# Mutating a nanobody against a bacterial addiction module antitoxin

The target, a bacterial addiction module antitoxin or possibly one domain of it: MTNQRIIQVLASATFKRNLRTLAKKYRSIRDDIQPMIEQLEQGELPGDQIPSIGYTVFKLRVRNSDIQKGKSGGYRLIYYVKTATAIILLTIYTKSEQVDMAVKDIQSIITDYEQQ

The starting binder, a nanobody of 118 residues: QVQLVETGGGLVQPGGSLKLSCAASGSTSNIQLMGWYRQAPGKQRELVATMGRSGSINSEDSVKGRFTISRDNAKNTVYLQMNSLKPEDTAVYYCNAIVAGSPARSYWGQGTQVTVSS

This is the structural model for those sequences.
């Protein structure tokens, strides 16, 4: 019964812009994130839920294969479960660019996406 | 683990109304999103309406103004009030819940049939 669903993984303008910028510095980024995209398309919801944000939002770490420092310096990816069949990639960044993402910034990305 | 039970489906004439209920039981404290989806014969399952923990609502354009999602938090139950029903609304209606955890999980009910026909 449930195996007939197609889960659509879409991206915000912020995610697309940040991905393009990171790809100039880290040439393997698209390959690094692809397994996570496939997990989402299969109905898995990896990472940790961000509480008290008003939306169903998850944050996860993705290994950055272009750096040698092990776990530190990997990508941080934030996604939004809009519906059971629609996932929106909200933003992606590295720890060296941004230590933390403010709740207000995440909310703004969502509201901008919803107004398109 | 969460179990979802849909009720309230049935046969109704065009222009009529139905109210669907979806009761969640089990480990319900971490439910983040609940909603209604429908699947007509030969079609893919489509969104009808969702409601997040904060009360945010997302609904399909074709049902806006006719269908209203609401909830009773004390009963862990979400409702779909369906007004001005059309033959095109005929489908099996499914409830879904997204439950936070490590990993988070998506749960579906078994569905309830809604048939709009004279």
């Amino acid at each position: 019964m449930t195996n007939q669903r197609i889960i659509q993984v879409l991206a915000s303008a912020t995610f697309k812009r940040n991905l393009r910028t990171l790809a100039k510095k880290y040439r393997s980024i698209r390959d690094d994130i692809q397994p996570m995209i496939e997990q989402l398309e299969q109905g898995e919801l990896p990472g940790d839920q961000i509480p008290s944000i008003g939306y169903t939002v998850f944050k996860l770490r993705v290994r950055n294969s272009d750096i040698q420092k092990g776990k530190s310096g990997g990508y941080r990816l934030i996604y939004y479960v809009k519906t059971a069949t629609a996932i929106i990639l909200l933003t992606i960044y590295t720890k060296s660019e941004q230590v933390d993402m403010a709740v207000k910034d995440i909310q703004s990305i969502i509201t901008d996406y919803e107004q398109q | 683990q969460v179990q979802l039970v849909e009720t309230g489906g049935g046969l109704v004439q065009p222009g009529g109304s139905l109210k669907l209920s979806c009761a969640a039981s089990g480990s319900t404290s971490n439910i983040q999103l609940m909603g209604w989806y429908r699947q007509a014969p030969g079609k893919q399952r489509e969104l009808v309406a969702t409601m997040g923990r904060s009360g945010s609502i997302n609904s399909e354009d074709s049902v806006k103004g006719r269908f209203t999602i609401s909830r009773d938090n004390a009963k862990n139950t979400v409702y779909l009030q369906m007004n001005s029903l059309k033959p095109e609304d005929t489908a099996v209606y499914y409830c879904n819940a997204i439950v936070a955890g490590s990993p988070a999980r998506s749960y579906w009910g078994q569905g309830t049939q809604v048939t709009v026909s004279s």

The site on the target combines strand residues (Phe58 and Tyr80 through Thr83) with loop residues, including Arg5, Leu45, Gln49, Ala84 and their neighbours. The nanobody meets it with its three binding loops, CDR1, CDR2 and CDR3, and with framework residues such as Tyr37, Leu47 and Trp108. Numbering is sequential along each chain and follows no antibody scheme.

Every structure and binding effect here is computed, and however plausible, none is measured. Each variant is compared with the working design, the best so far.

## Ala100 to Pro

The binder's Ala100, in CDR3, only grazes the target's Gln49. What does proline do here?

Result: The variant ranks far worse, with no reliable binding arrangement. So slight a contact hardly explains this; proline's ring may restrict the backbone in a way that distorts the loop.

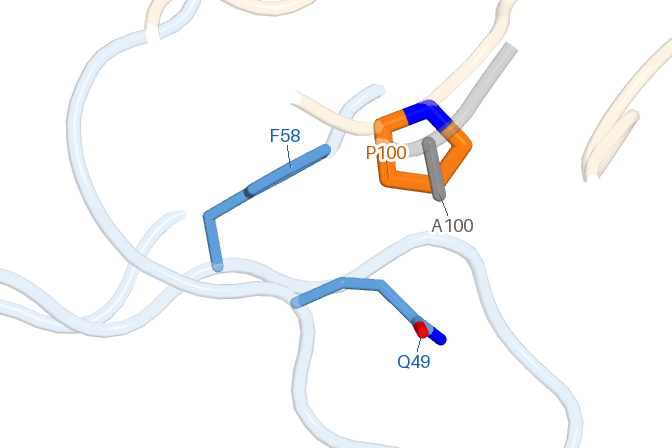
Ala100 to Pro, laid onto the earlier pose near target Gln49 and Phe58, with the old side chain gray, the new one orange and target residues blue. Only one of the repeated predictions is pictured each time, with dashes for its possible hydrogen bonds; the text follows the consensus of the predictions, so the two can differ.

## Asn58 to Gln

In CDR2, Asn58 brushes the target's Lys82 and Thr83. What follows when its amide sits one carbon farther out?

Result: Binding is predicted to strengthen, and Gln58 joins the working design. It hydrogen bonds to the target's Tyr80 and rests against Lys82. The extra reach probably helps in this setting.

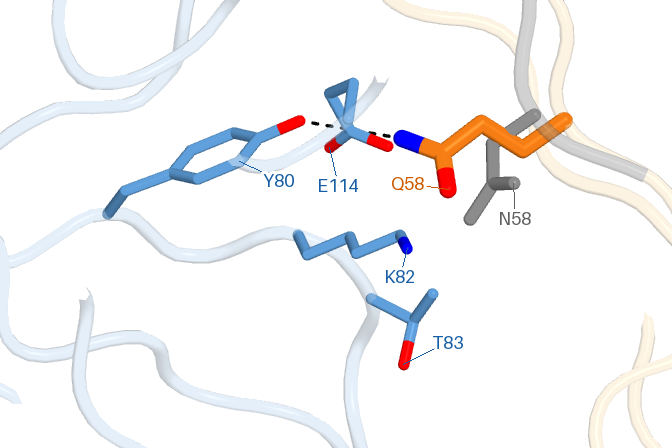
Asn58 to Gln, with target Tyr80, Lys82, Thr83 and Glu114.

## Gln32 to Asn

Gln32, in CDR1, lies against the target's Gln49 and hydrogen bonds to it. How does a shorter amide compare?

Result: It ranks far worse, and the nanobody cannot be placed with confidence. Asparagine offers the same bonding groups but may not reach Gln49.

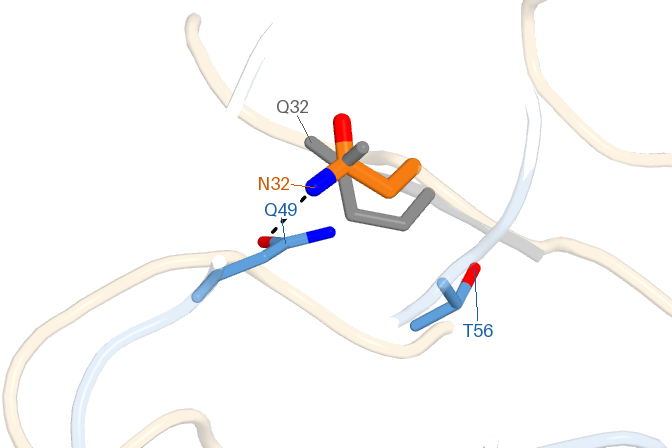
Gln32 to Asn, with target Gln49 and Thr56.

## Ser102 to Glu

The CDR3 residue Ser102 makes marginal contact with the target's Asp48. What is the effect of a negative charge here?

Result: Predicted binding weakens sharply, and no dependable pose emerges. Repulsion from Asp48 could contribute, but this mutation changes size as well as charge.

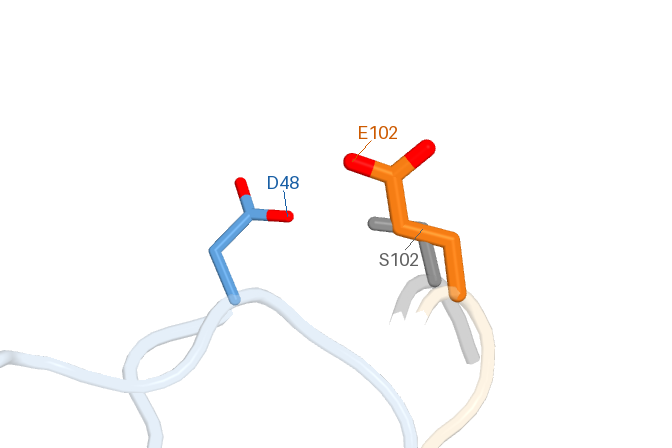
Ser102 to Glu, with target Asp48.

## Leu33 to Tyr

Leu33 of CDR1 sits against the target's Thr83. How does an aromatic ring fare in its place?

Result: The variant ranks far worse, its placement uncertain. Tyrosine is longer and more rigid than leucine and may crowd the strand carrying Thr83.

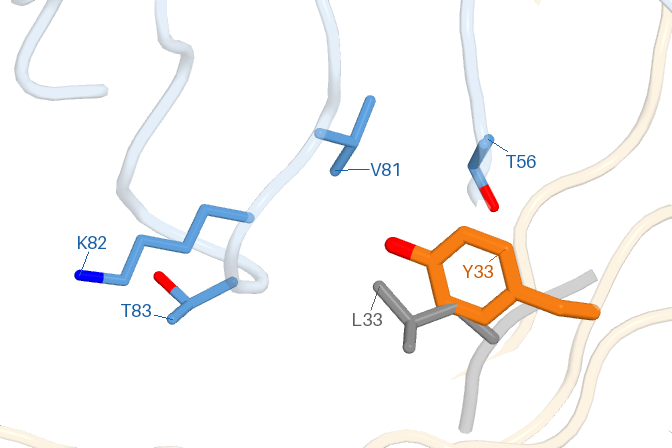
Leu33 to Tyr, with target Thr56, Val81, Lys82 and Thr83.

## Leu33 to Asn

Asparagine is near leucine's size, but polar. What happens when it replaces the Leu33 that touches the target's Thr83?

Result: Binding is predicted to weaken. The nanobody takes a different pose, with Asn33 against the target's Leu45. Taken with tyrosine, this suggests that the original pose depends on a medium-sized, nonpolar side chain here.

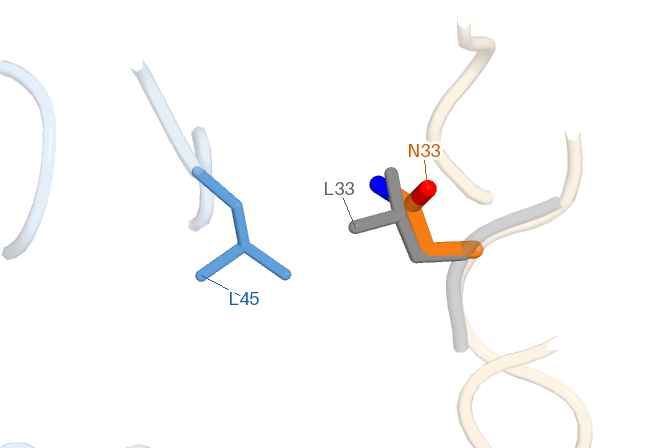
Leu33 to Asn near target Leu45, with the old binder laid onto the new pose.

## Ser102 to Asn

Ser102 just skims the target's Asp48. What about a neutral amide at this position?

Result: This too ranks far worse, without a trustworthy pose. Charge alone therefore cannot explain both outcomes at 102. The loop may need a small residue, though the contacts do not show why.

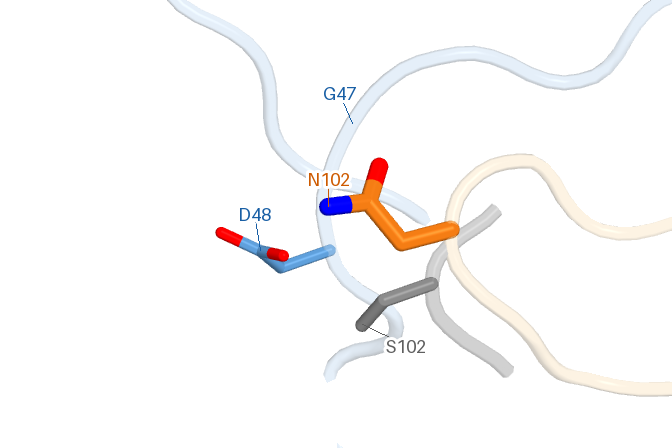
Ser102 to Asn, with target Gly47 and Asp48.

## Ala104 to Thr

Ala104, in CDR3, nestles against the target's Leu45 and Phe58. What does a branched side chain with a hydroxyl bring?

Result: The variant ranks worse. Thr104 keeps both contacts, and the binder's Arg45 gains a backbone hydrogen bond with the target's Arg5, but the binder's Ile98 loses the target's Val81 and Ala84. Branching close to the backbone may nudge CDR3 out of position.

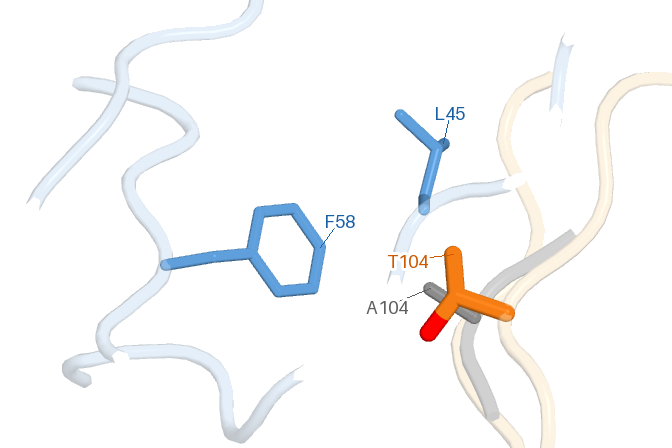
Ala104 to Thr, with target Leu45 and Phe58.

## Asn96 to Ser

At the base of CDR3, Asn96 touches the target's Ala84. How does a smaller polar residue compare?

Result: A large loss of binding is predicted, with no convincing pose. Serine may fit less closely against Ala84 or give the loop less support.

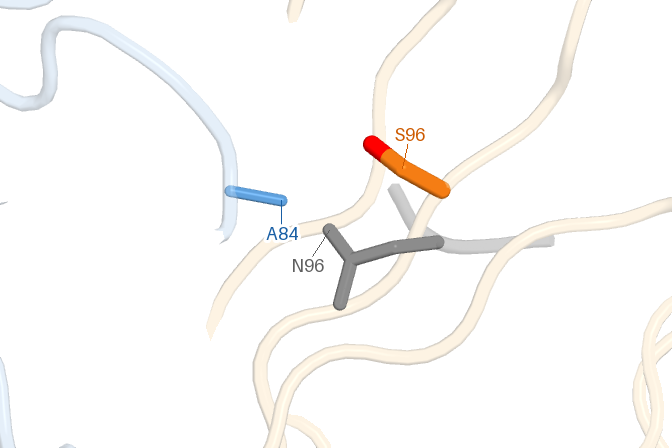
Asn96 to Ser, with target Ala84.

## Gln32 to Phe

Gln32 offers the target's Gln49 both surface contact and a hydrogen bond. What changes with a nonpolar ring?

Result: The variant ranks far worse, and its position on the target is unresolved. Phenylalanine's side chain cannot make that hydrogen bond. Together with asparagine, it suggests a need for both reach and a polar tip.

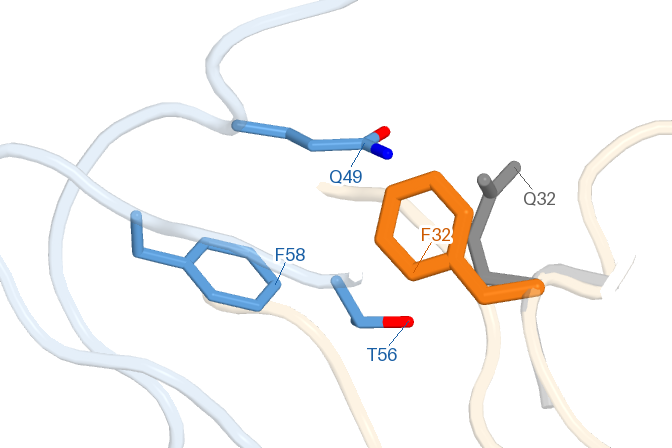
Gln32 to Phe, laid onto the earlier pose, with target Gln49, Thr56 and Phe58.

## Gln58 to Trp

The binder's Gln58 hydrogen bonds to the target's Tyr80 and leans on Lys82. What does tryptophan make of these neighbours?

Result: Binding is predicted to weaken greatly, and no pose is credible. Aromatic rings can lie well along a lysine, but this one may be too bulky for a space that accepts either amide.

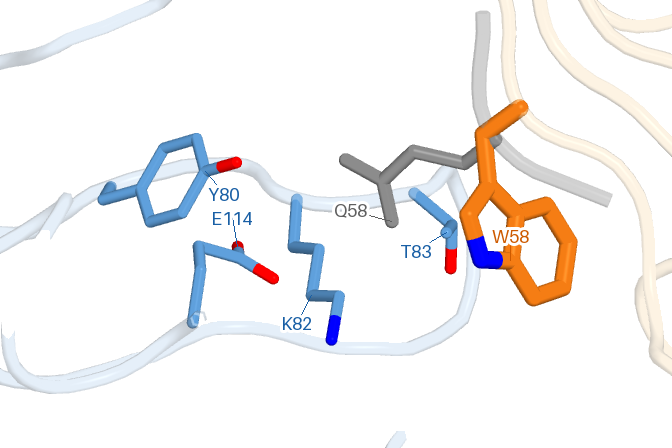
Gln58 to Trp, laid onto the earlier pose, with target Tyr80, Lys82, Thr83 and Glu114.

## Ala104 to Asn

Ala104 meets the target's Leu45 and Phe58 with only a methyl group. How does an amide fare beside these nonpolar residues?

Result: It ranks far better, and Asn104 joins Gln58 in the working design. Asn104 keeps both contacts and adds hydrogen bonds to the backbone of the target's Leu45 and Gly47. The binder's Gln32 stops lying against the target's Gln49 but still hydrogen bonds to it.

A loop can expose polar backbone groups even where its side chains are greasy. Asparagine probably gains by reaching them, and it branches farther from its own backbone than threonine does.

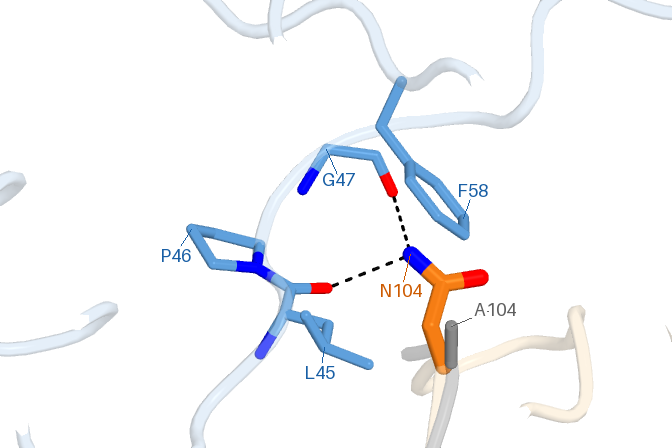
Ala104 to Asn, with target Leu45, Pro46, Gly47 and Phe58.

## Asn104 to Tyr

Asn104 bonds to the target's backbone at Leu45 and Gly47 while touching Leu45 and Phe58. What happens with an aromatic residue here?

Result: Predicted binding falls steeply, leaving the pose in doubt. Tyrosine lacks the amide and is probably too large to sit so close to the target's loop.

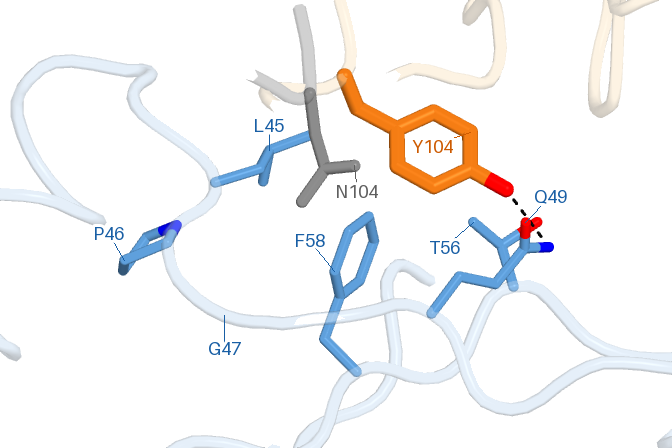
Asn104 to Tyr, with target Leu45, Pro46, Gly47, Gln49, Thr56 and Phe58.

## Asn96 to Gln

Asn96 still rests against the target's Ala84. What comes of lengthening it by one carbon?

Result: The variant ranks far worse and finds no reliable placement. Since smaller serine also does poorly, the position seems sensitive to exact size and shape.

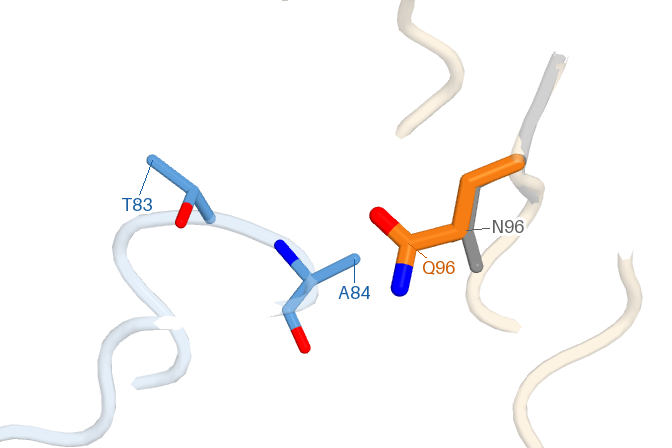
Asn96 to Gln, laid onto the earlier pose, with target Thr83 and Ala84.

## Ile98 to Pro

Ile98, in CDR3, contacts the target's Leu45, Val81 and Ala84. How does proline, also nonpolar, compare?

Result: Much weaker binding is predicted, and the arrangement of the complex is uncertain. Proline probably cannot span this hydrophobic patch, and it may also reshape the loop's backbone.

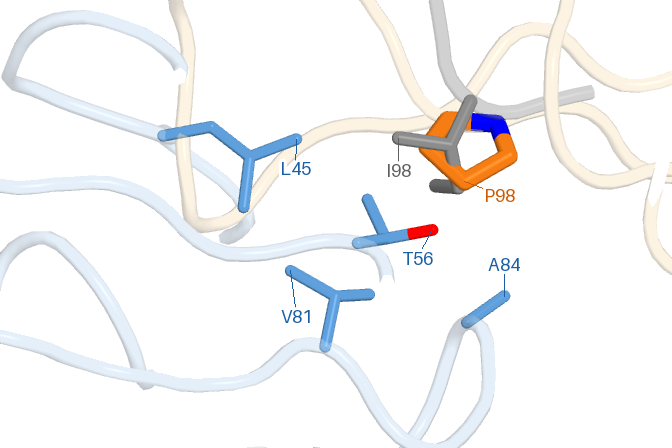
Ile98 to Pro, laid onto the earlier pose, with target Leu45, Thr56, Val81 and Ala84.

## Asn96 to Gly

Glycine removes the side chain of Asn96, which touches the target's Ala84. What is the consequence?

Result: It ranks far worse, again without a dependable pose. The Ala84 contact seems too modest to explain such sensitivity to serine, glutamine and glycine, so asparagine may also help hold CDR3 in shape.

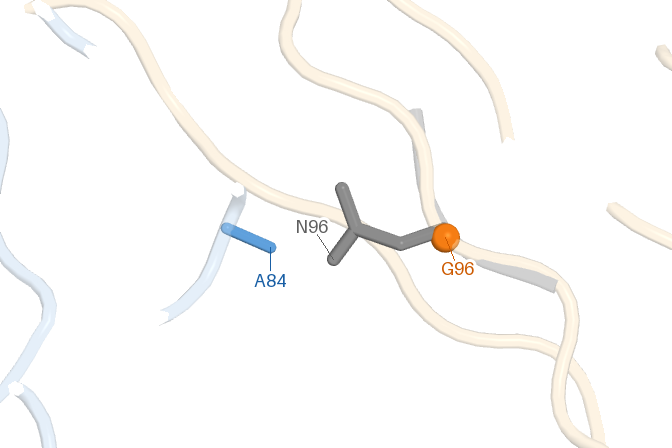
Asn96 to Gly, laid onto the earlier pose, with target Ala84.

## Gln32 to Asn alongside Asn104

In the current working design, Gln32 hydrogen bonds to the target's Gln49 and lies against Thr56. How does asparagine fare in this context?

Result: Once more, binding is predicted to weaken greatly, and no pose can be trusted. Asn104 does not compensate, which supports the idea that position 32 needs glutamine's reach.

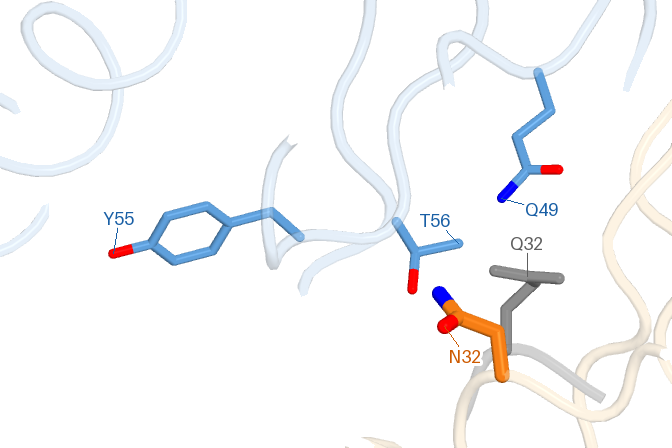
Gln32 to Asn, with target Gln49, Tyr55 and Thr56.

## Gln58 to Asn

The binder's Gln58 now rests on the target's Lys82 and hydrogen bonds to its backbone rather than to Tyr80. What does restoring the original residue do?

Result: The variant ranks about the same, and the working design keeps Gln58. Asn58 only brushes Lys82 and Thr83, yet the lost hydrogen bond costs little. Glutamine's earlier advantage seems to depend on context, perhaps mattering less once Asn104 anchors CDR3.

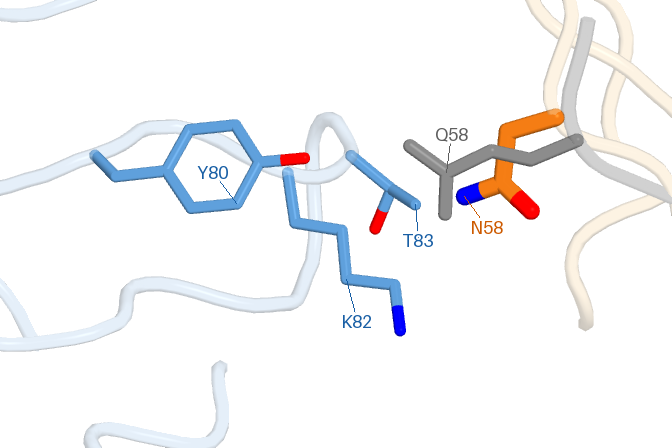
Gln58 to Asn, with target Tyr80, Lys82 and Thr83.

## Ser106 to Gln

Ser106, in CDR3, makes faint contact with the target's Leu45. What does a longer polar side chain do?

Result: It ranks far worse. Gln106 touches the target's Ala84 and hydrogen bonds to its backbone, but the binder's Ile98 loses Ala84, and Gln58 loses its bond to the target's Lys82. The new contact probably comes at the expense of the overall fit.

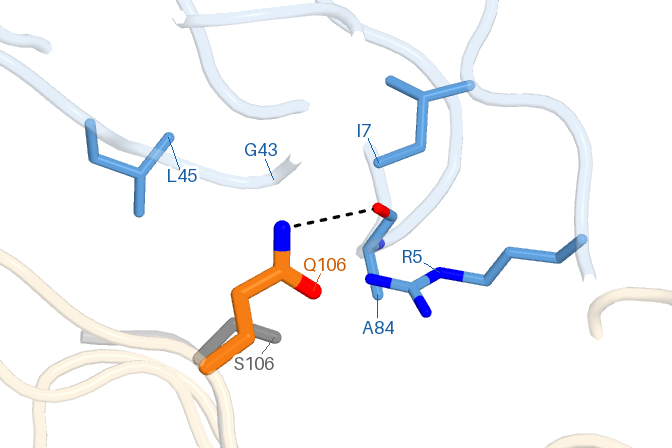
Ser106 to Gln, with target Arg5, Ile7, Gly43, Leu45 and Ala84.

## What this target wants from a binder

The best design overall carries Asn58 to Gln and Ala104 to Asn. It ranks far better than the start, and its interface is predicted with confidence.

The final sequence: QVQLVETGGGLVQPGGSLKLSCAASGSTSNIQLMGWYRQAPGKQRELVATMGRSGSIQSEDSVKGRFTISRDNAKNTVYLQMNSLKPEDTAVYYCNAIVAGSPNRSYWGQGTQVTVSS

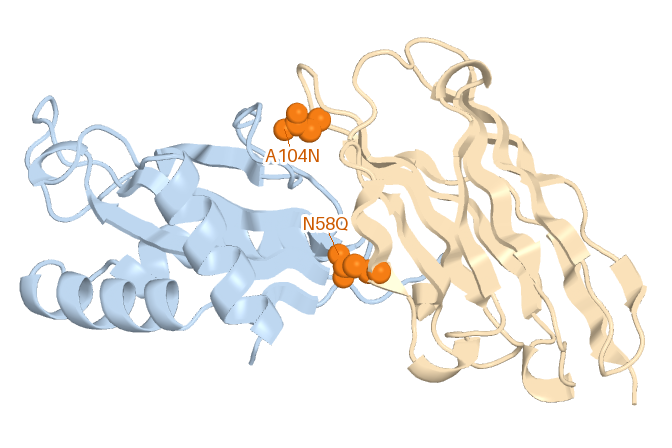
The whole final complex, target pale blue and binder pale orange, with the side chains that differ from the start as orange spheres.

The predictions favor a close nonpolar fit edged by amides of suitable length. The binder's Ile98 covers the target's Leu45, Val81 and Ala84, while Leu33 sits on the target's Thr83. In the framework, which these variants leave untested, Tyr37 and Leu47 also meet Thr83, Tyr37 bonds to the backbone of Ala84, and Trp108 lies against the target's Arg5 and Ala84.

The clearest predicted gain comes from asparagine at binder position 104, which reaches the target's backbone at Leu45 and Gly47 while still touching Phe58. Binder position 32 favors glutamine, bonded to the target's Gln49, and 96 favors asparagine beside Ala84. With Asn104 present, either amide serves at 58.

On the binder, the predictions argue against aromatic rings at 32, 33, 58 and 104, proline at 98 and 100, polar asparagine at 33 and branched threonine at 104. They also favor keeping serine at 102 and 106, however little it touches, and avoiding new hydrogen bonds that come at the cost of Ile98's contacts.